# A minibinder against a betaproteobacterial ankyrin repeat protein

The target was an ankyrin repeat domain-containing protein from Betaproteobacteria.

Target sequence: MISNYMAGHPGKDYGYDRLMEAVYYTPHLVRPMINSEPNLLNCKNYSGETVMHWFVVENDIEIVELLSSCGGMVSDYALAEACGMGHVDMVYLLLGIGVIPDLSFCKTLIKLNSGMPRKTLIKLRRAFNRYGYKLEWPLAGKMQF

Starting binder: MLSDKELEFIFKRSLAFFGDEKIKKELIDLFYNNPEFKQFVLDNAHKYPGKLAVRIQEFLESL

Computed backbone of the complex, before any changes:
């Protein structure tokens, strides 16, 4: 078992917990489970977030690709979090599968990340430009606590 | 006047980089000095699975 927190962390929807456990412990069963119960991709925790969304935040490219290949999708909110975290490759992945960004919210979360390197900001702008979006603000802006 | 989404992002970001001593100190300071953020953490910390759950335990033990 992963830590007590994983075992005792209930999803809002029971299917959320089932899919999370499969991803962590029996990943070979993830595709058959989703094929049988496609709605598992839409099951949410109490924050309103799906399993795929959590692995976007964790920057797990392999798992997000697996879930996408099973028909999974995430919201503009998950994309904004990847952007604010500086997960450049995840941003490329999500834009590439067709997630439509909320550019204003992406900028807000980037500004909330006081430690984001300038090189990462440049890479994020390039990622958005590749898909026809302009990520406009003072590029060097930082947020302080 | 941070929204719930913004508070959640700050929490998740700080936990993702919790090994950085500056970020760790900032998270601890924010917890003690921002009642809205403190209440958000108390209400929502148990809801995060996986690697975030481990990082949350590390944070709570540092308080």
């Amino acid at each position: 078992m992963i830590s007590n927190y994983m075992a005792g962390h209930p999803g809002k929807d029971y299917g959320y917990d089932r899919l999370m456990e499969a991803v962590y412990y029996t990943p070979h069963l993830v595709r058959p489970m989703i094929n049988s119960e496609p709605n598992l991709l839409n099951c949410k925790n109490y924050s309103g977030e799906t399993v795929m969304h959590w692995f976007v935040v964790e920057n797990d490219i392999e798992i997000v690709e697996l879930l996408s290949s099973c028909g999974g999708m995430v919201s503009d909110y998950a994309l904004a979090e990847a952007c604010g975290m500086g997960h450049v490759d995840m941003v490329y992945l999500l834009l590439g599968i067709g997630v439509i960004p909320d550019l204003s919210f992406c900028k807000t979360l980037i500004k909330l990340n006081s430690g984001m390197p300038r090189k990462t900001l440049i890479k994020l702008r390039r990622a958005f430009n590749r898909y026809g979006y302009k990520l406009e603000w003072p590029l060097a802006g930082k947020m302080q606590f | 006047m941070l929204s719930d989404k913004e508070l959640e992002f700050i929490f998740k970001r700080s936990l993702a980089f919790f090994g950085d001593e500056k970020i760790k100190k900032e998270l601890i300071d924010l917890f003690y000095n921002n009642p809205e953020f403190k209440q958000f953490v108390l209400d929502n910390a148990h809801k995060y699975p996986g690697k975030l759950a481990v990082r949350i335990q590390e944070f709570l033990e540092s308080l």

All structures and outcomes described here were computed, and none was tested in the laboratory.

## Helix 1 and the target's Leu112

The first mutant combined E6Q and I10A in helix 1 of the starting binder, which served as the baseline. Glu6 had rested against the target's Thr108 and Leu112, and Ile10 against Leu112. The pair was predicted to diminish binding, and no reliable complex emerged. Alanine may have left Leu112 less covered, although the loss of the glutamate's charge could also have mattered.

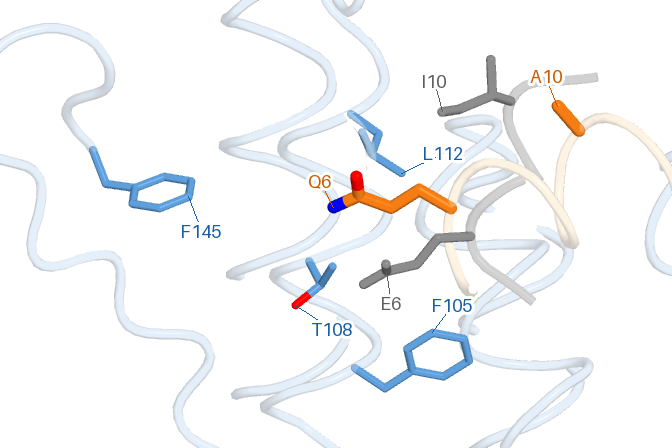
E6Q and I10A near the target's Thr108 and Leu112, with old side chains in gray, new ones in orange and target residues in blue. Throughout, dashed lines are the polar contacts of just the one model drawn; a bond that most other predictions lack is treated as absent in the text.

The next mutant carried F9L and P49N. Phe9 had nestled among the target's Glu81, Gly84, Met85, Leu109, Leu112 and Asn113, while Pro49, in a binder loop, lay against the target's Tyr16 and Trp54. The modelled interaction got weaker and the binder's placement became uncertain. Both changes removed a nonpolar ring, so either could have been responsible.

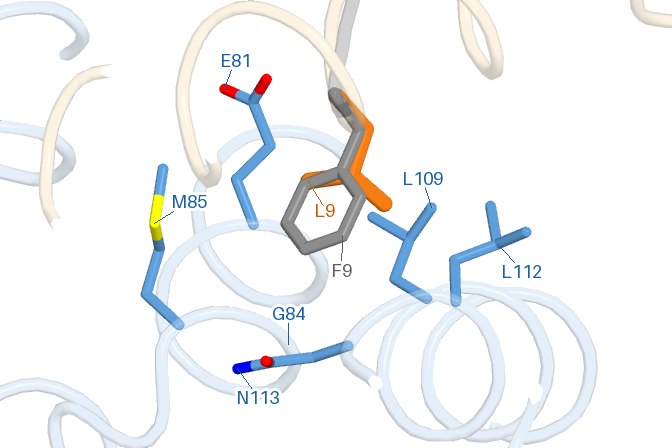
F9L laid onto the baseline pose, among the target's Glu81, Gly84, Met85, Leu109, Leu112 and Asn113.

E6M and F9M put methionines in place of the glutamate beside the target's Thr108 and Leu112 and the phenylalanine in the neighboring pocket. This mutant was expected to be a weaker binder, and it could not be positioned with confidence. A flexible methionine may fill that pocket less well than a flat ring, but its effect was not isolated.

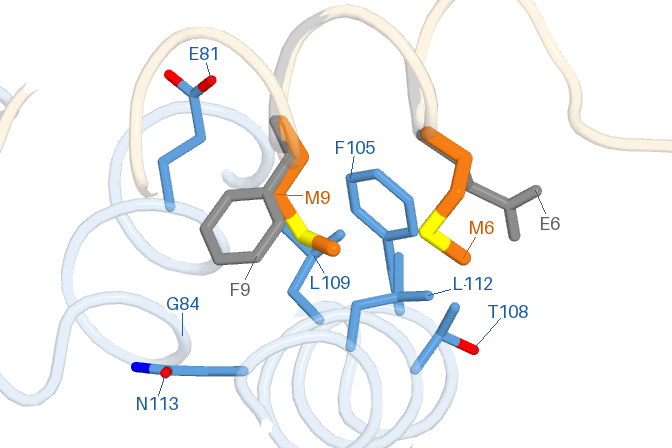
F9M and E6M laid onto the baseline pose, near the target's Glu81, Gly84, Thr108, Leu109 and Leu112.

## Helices 3 and 4 and their connecting loop

A45V altered a helix 3 alanine that only grazed the target's His9, and Q57H replaced a helix 4 glutamine that lay against the target's Tyr5 and hydrogen-bonded to it. Predicted binding was essentially unchanged, and the baseline was retained. Neither new residue kept a lasting contact. The binder's Pro49 left Tyr16 and its Arg55 lost a salt bridge to the target's Glu58, which gained a backbone hydrogen bond from the binder's Lys51. The lost contacts therefore seemed dispensable or replaceable.

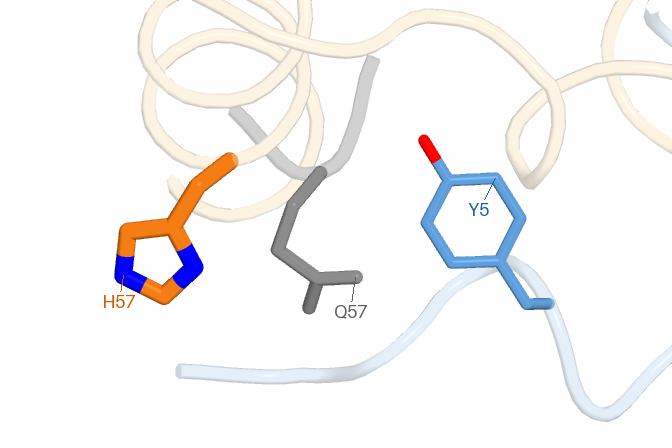
Q57H beside the target's Tyr5.

F9M was then paired with P49K, changing both the ring in the target's Gly84 pocket and the proline against its Tyr16 and Trp54. The predicted effect was negative, with no dependable binding arrangement. Lysine placed a flexible, charged chain at an aromatic patch, but every mutant so far that had lost Phe9 had also lost ground, so its own share was unclear.

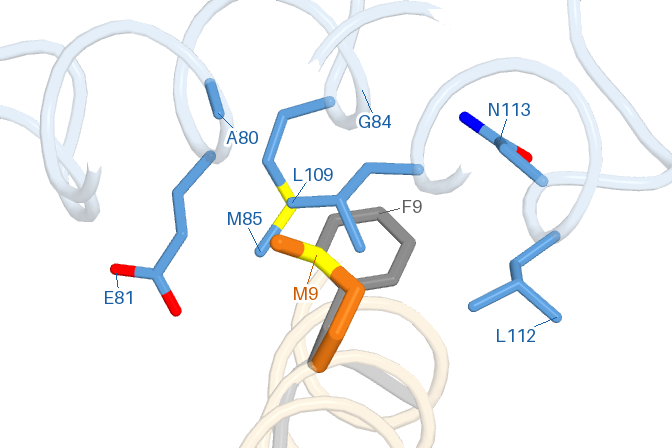
F9M laid onto the baseline pose, among the target's Ala80, Glu81, Gly84, Met85, Leu109 and Leu112.

K5E and R55K came together. The binder's Lys5 had lain along the target's Tyr77 and Phe105, and Arg55 had formed the salt bridge with the target's Glu58. The changes were predicted to diminish binding and left the complex poorly defined. R55K preserved its charge, making K5E the likelier cause: glutamate is shorter than lysine and less suited to aromatic faces.

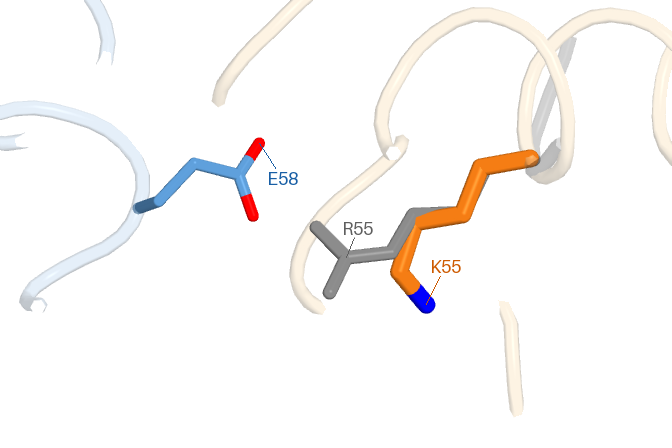
R55K laid onto the baseline pose, opposite the target's Glu58.

## The surface around the target's Glu81 and Met85

E8M and F9Y changed adjacent binder residues. Glu8 had hydrogen-bonded to the target's Tyr77 while sitting near the like charges of Glu49 and Glu81, and Phe9 had filled the pocket. The modelled interaction stayed about as strong, and neither change was kept.

Met8 only brushed the target. Tyr9 retained most of the pocket contacts and hydrogen-bonded to the backbone of the target's Gly84 and Leu109. The binder shifted, bringing its Lys12 against Val57, Phe17 against Met85, and Arg13 into a hydrogen bond with the Leu112 backbone. The pocket apparently accepted another aromatic ring, though a gain from one change could have masked a cost from the other.

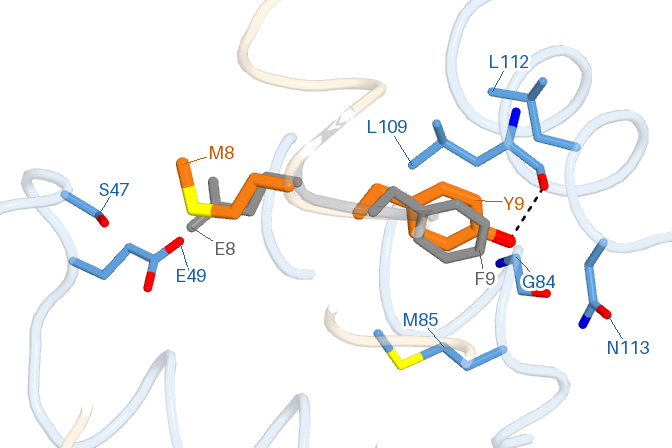
F9Y and E8M near the target's Ser47, Glu49, Gly84, Met85, Leu109 and Leu112.

E6D shortened the binder's glutamate beside the target's Thr108 and Leu112, while F17Y added a hydroxyl to a loop residue that skimmed the target's Met85. The mutant was expected to be a weaker binder and had no trustworthy placement. Aspartate has less reach and favors helices less than glutamate, which offered one possible explanation.

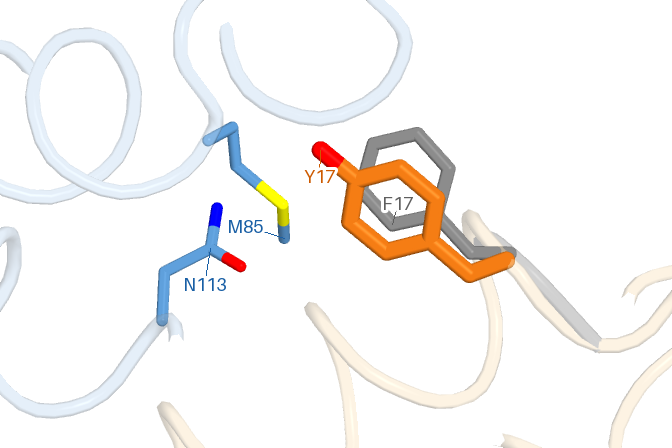
F17Y laid onto the baseline pose, near the target's Met85 and Asn113.

The following mutant combined S3T with E8S. Ser3 had no regular contact with the target, whereas Glu8 bonded to its Tyr77 close to Glu49 and Glu81. The pair was predicted to boost binding greatly and became the baseline.

Thr3 remained clear of the target, Ser8 only grazed Tyr77, and the binder's Arg55 lost its salt bridge. With no contacts gained, relief of charge repulsion was the most plausible reason. E8M had also removed that charge without a net gain, but with a bulkier side chain and alongside F9Y. A contribution from S3T could not be excluded.

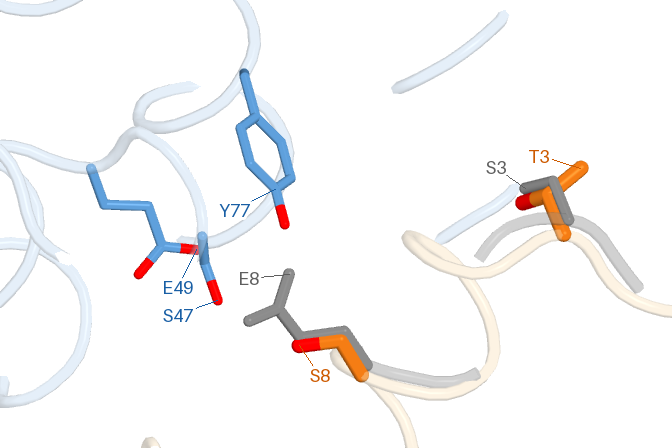
E8S and S3T, shown with the target's Ser47, Glu49 and Tyr77.

## Nonpolar contacts from the loop and helix 1

G50M added a side chain to a binder loop where glycine had made only glancing contact with the target's Tyr5 and Tyr24. The predicted effect was negative. Met50 reached the target's Asn4, Tyr5 and Tyr25, and the binder's Lys51 gained a salt bridge to Glu58, so the contacts did not explain the decline. The loop may have needed glycine's backbone freedom.

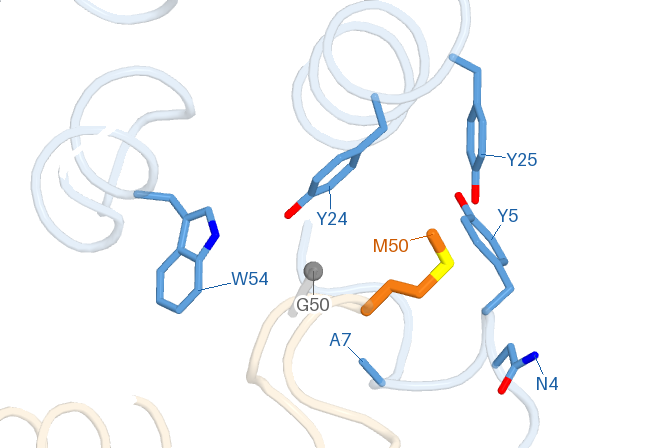
G50M near the target's Asn4, Tyr5, Tyr24 and Tyr25.

F9V, made alone, replaced the ring enclosed by the target's Gly84, Met85, Leu109 and Leu112. The modelled interaction got much weaker, and no credible pose remained. This isolated the importance of position 9. Valine was probably too short to fill the pocket, consistent with only the aromatic residues having supported a well-defined complex.

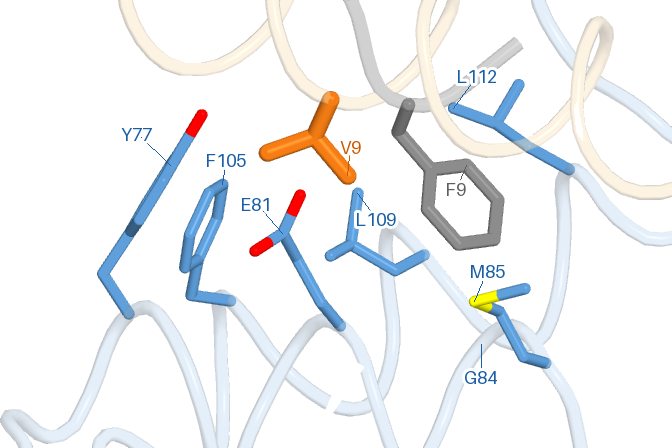
F9V among the target's Tyr77, Glu81, Gly84, Met85, Leu109 and Leu112.

A16V enlarged a helix 1 alanine that had made no consistent contact with the target. This mutant was expected to be a stronger binder and was carried forward. Val16 settled against the target's Met85, suggesting that its extra methyl groups closed a small nonpolar gap.

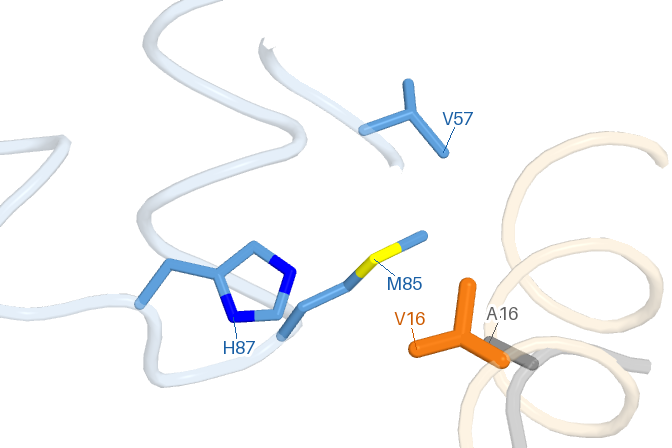
A16V beside the target's Val57, Met85 and His87.

## From the target's Trp54 to Ser114

L15I and L52K were introduced together. Leu15 in helix 1 had not steadily touched the target, while Leu52 in helix 4 lay against its Trp54. The pair was predicted to boost binding and formed the new baseline. Ile15 now met Trp54, and Lys52 made no lasting contact. The binder's Val16 also reached the target's Val57, and its Glu26 hydrogen-bonded to Ser114. Helix 1 may have become better seated, although neither change could be credited alone.

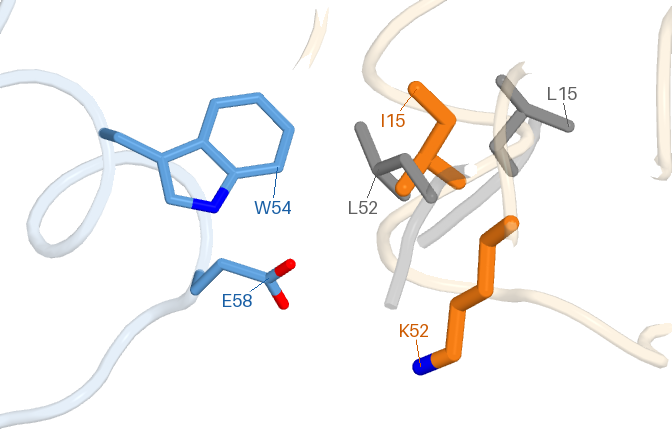
L15I and L52K near the target's Trp54 and Glu58.

Next came K12Q with G50A. Lys12 had formed salt bridges with the target's Glu49 and Glu81 and lain against Trp54 and Val57, while Gly50 just brushed Met6. The predicted effect was strongly negative. Gln12 kept hydrogen bonds to both glutamates but lost the charge pairing and packing, and Ala50 had no regular partner. The acidic patch probably favored a cation, though replacing Gly50 had already proved costly once.

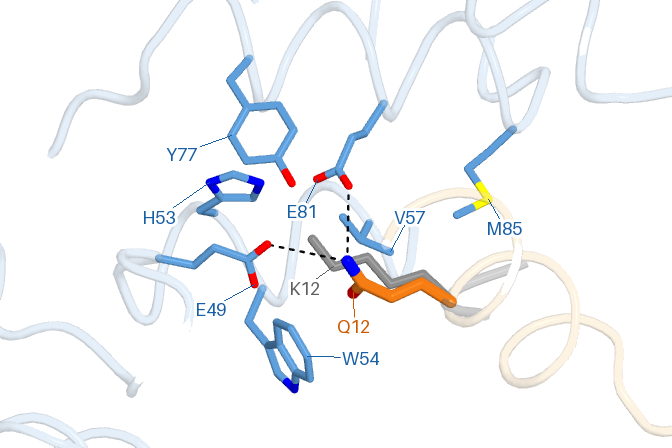
K12Q among the target's Glu49, Trp54, Val57 and Glu81.

Y48V replaced a loop tyrosine resting on the target's Trp54, and K51R replaced a lysine in faint contact with its Tyr5 and Met6. The modelled interaction got weaker. Arg51 lay against the target's Tyr24 and hydrogen-bonded to its backbone, but both Val48 and the binder's Ile15 lost touch with Trp54. Uncovering the tryptophan may have outweighed the new contacts.

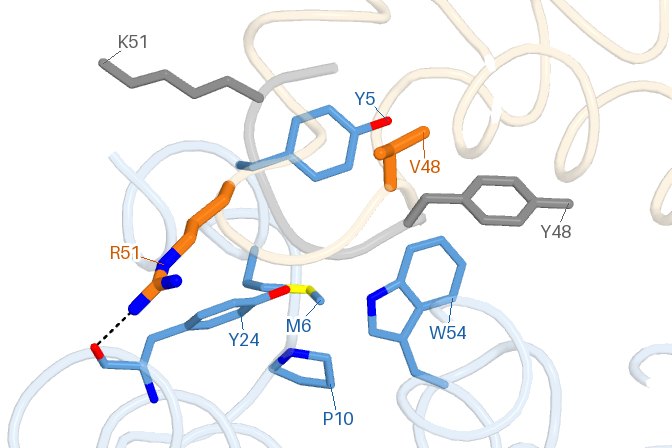
Y48V and K51R near the target's Tyr5, Met6, Tyr24 and Trp54.

V16F and E58K altered the valine between the target's Val57 and Met85 and the binder's own Glu58, which had no steady partner on the target. The mutant was expected to be a far weaker binder. Lys58 likewise made no contact. Phe16 lay against the target's Trp54, Val57 and Glu58 instead of reaching Met85, and Ile15 lost Trp54. The ring was probably too large for a gap that suited valine, though the charge reversal might have contributed.

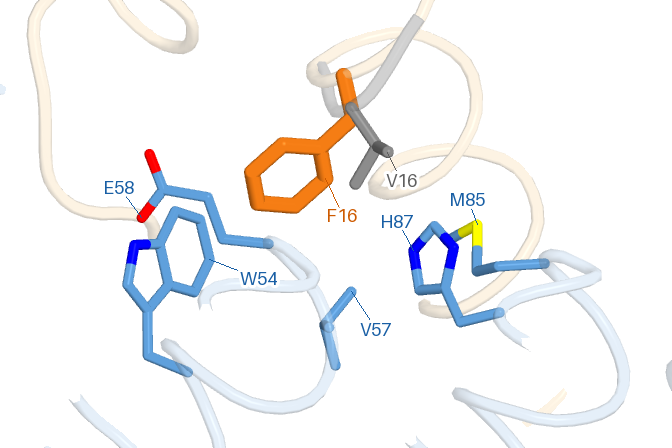
V16F among the target's Trp54, Val57, Glu58 and Met85.

F9L and E26F changed the binder's pocket-filling phenylalanine and the helix 2 glutamate bonded to the target's Ser114. They were predicted to diminish binding sharply, and the binder could not be reliably placed. Leucine again seemed a poor substitute for an aromatic ring, while Phe26 could not supply the glutamate's hydrogen bond.

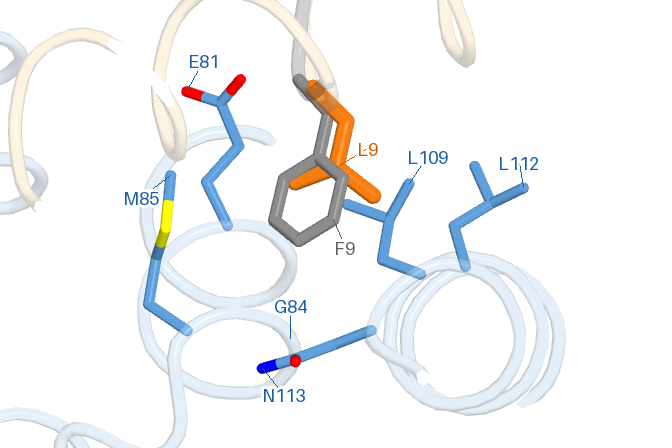
F9L laid onto the baseline pose, among the target's Glu81, Gly84, Met85, Leu109, Leu112 and Asn113.

## The interface as a whole

The best design carried S3T, E8S, L15I, A16V and L52K. It had a confidently modelled interface and was expected to be a much stronger binder than the starting sequence.

Final binder: MLTDKELSFIFKRSIVFFGDEKIKKELIDLFYNNPEFKQFVLDNAHKYPGKKAVRIQEFLESL

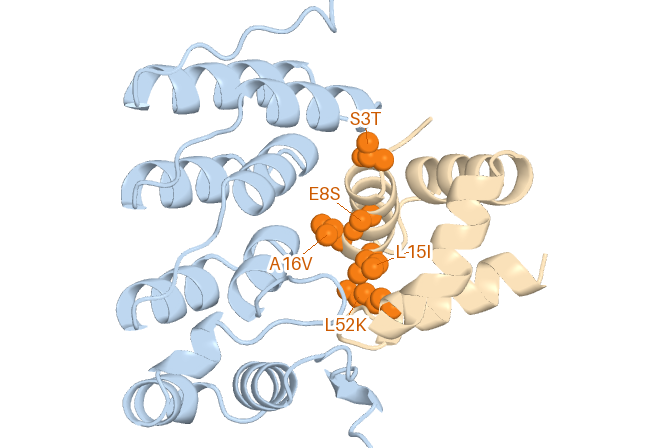
The whole final complex, with the target pale blue, the binder pale orange and side chains that differ from the start as orange spheres.

The predictions favored an interface built around helix 1. The clearest requirement was an aromatic ring at binder position 9, in the pocket lined by the target's Gly84, Met85, Leu109 and Leu112. Valine at position 16 suited the gap beside Val57 and Met85. Evidence from paired changes also favored a positive Lys12 against the target's Glu49 and Glu81, a small neutral residue nearby at position 8, and nonpolar cover for Trp54 from Ile15, Tyr48 and Pro49.

Around this core, the best design kept Lys5 along the target's Tyr77 and Phe105, Glu6 against Thr108 and Leu112, Arg13 at Met85 and Asn113, and Glu26 bonded to Ser114. The predictions argued against aliphatic residues at position 9 and side chains at Gly50 and, less directly, against acids at positions 5 and 8 or a bulky ring at 16. Close fit and complementary charge along helix 1 appeared to matter more than added contacts from the binder's loop and helix 4.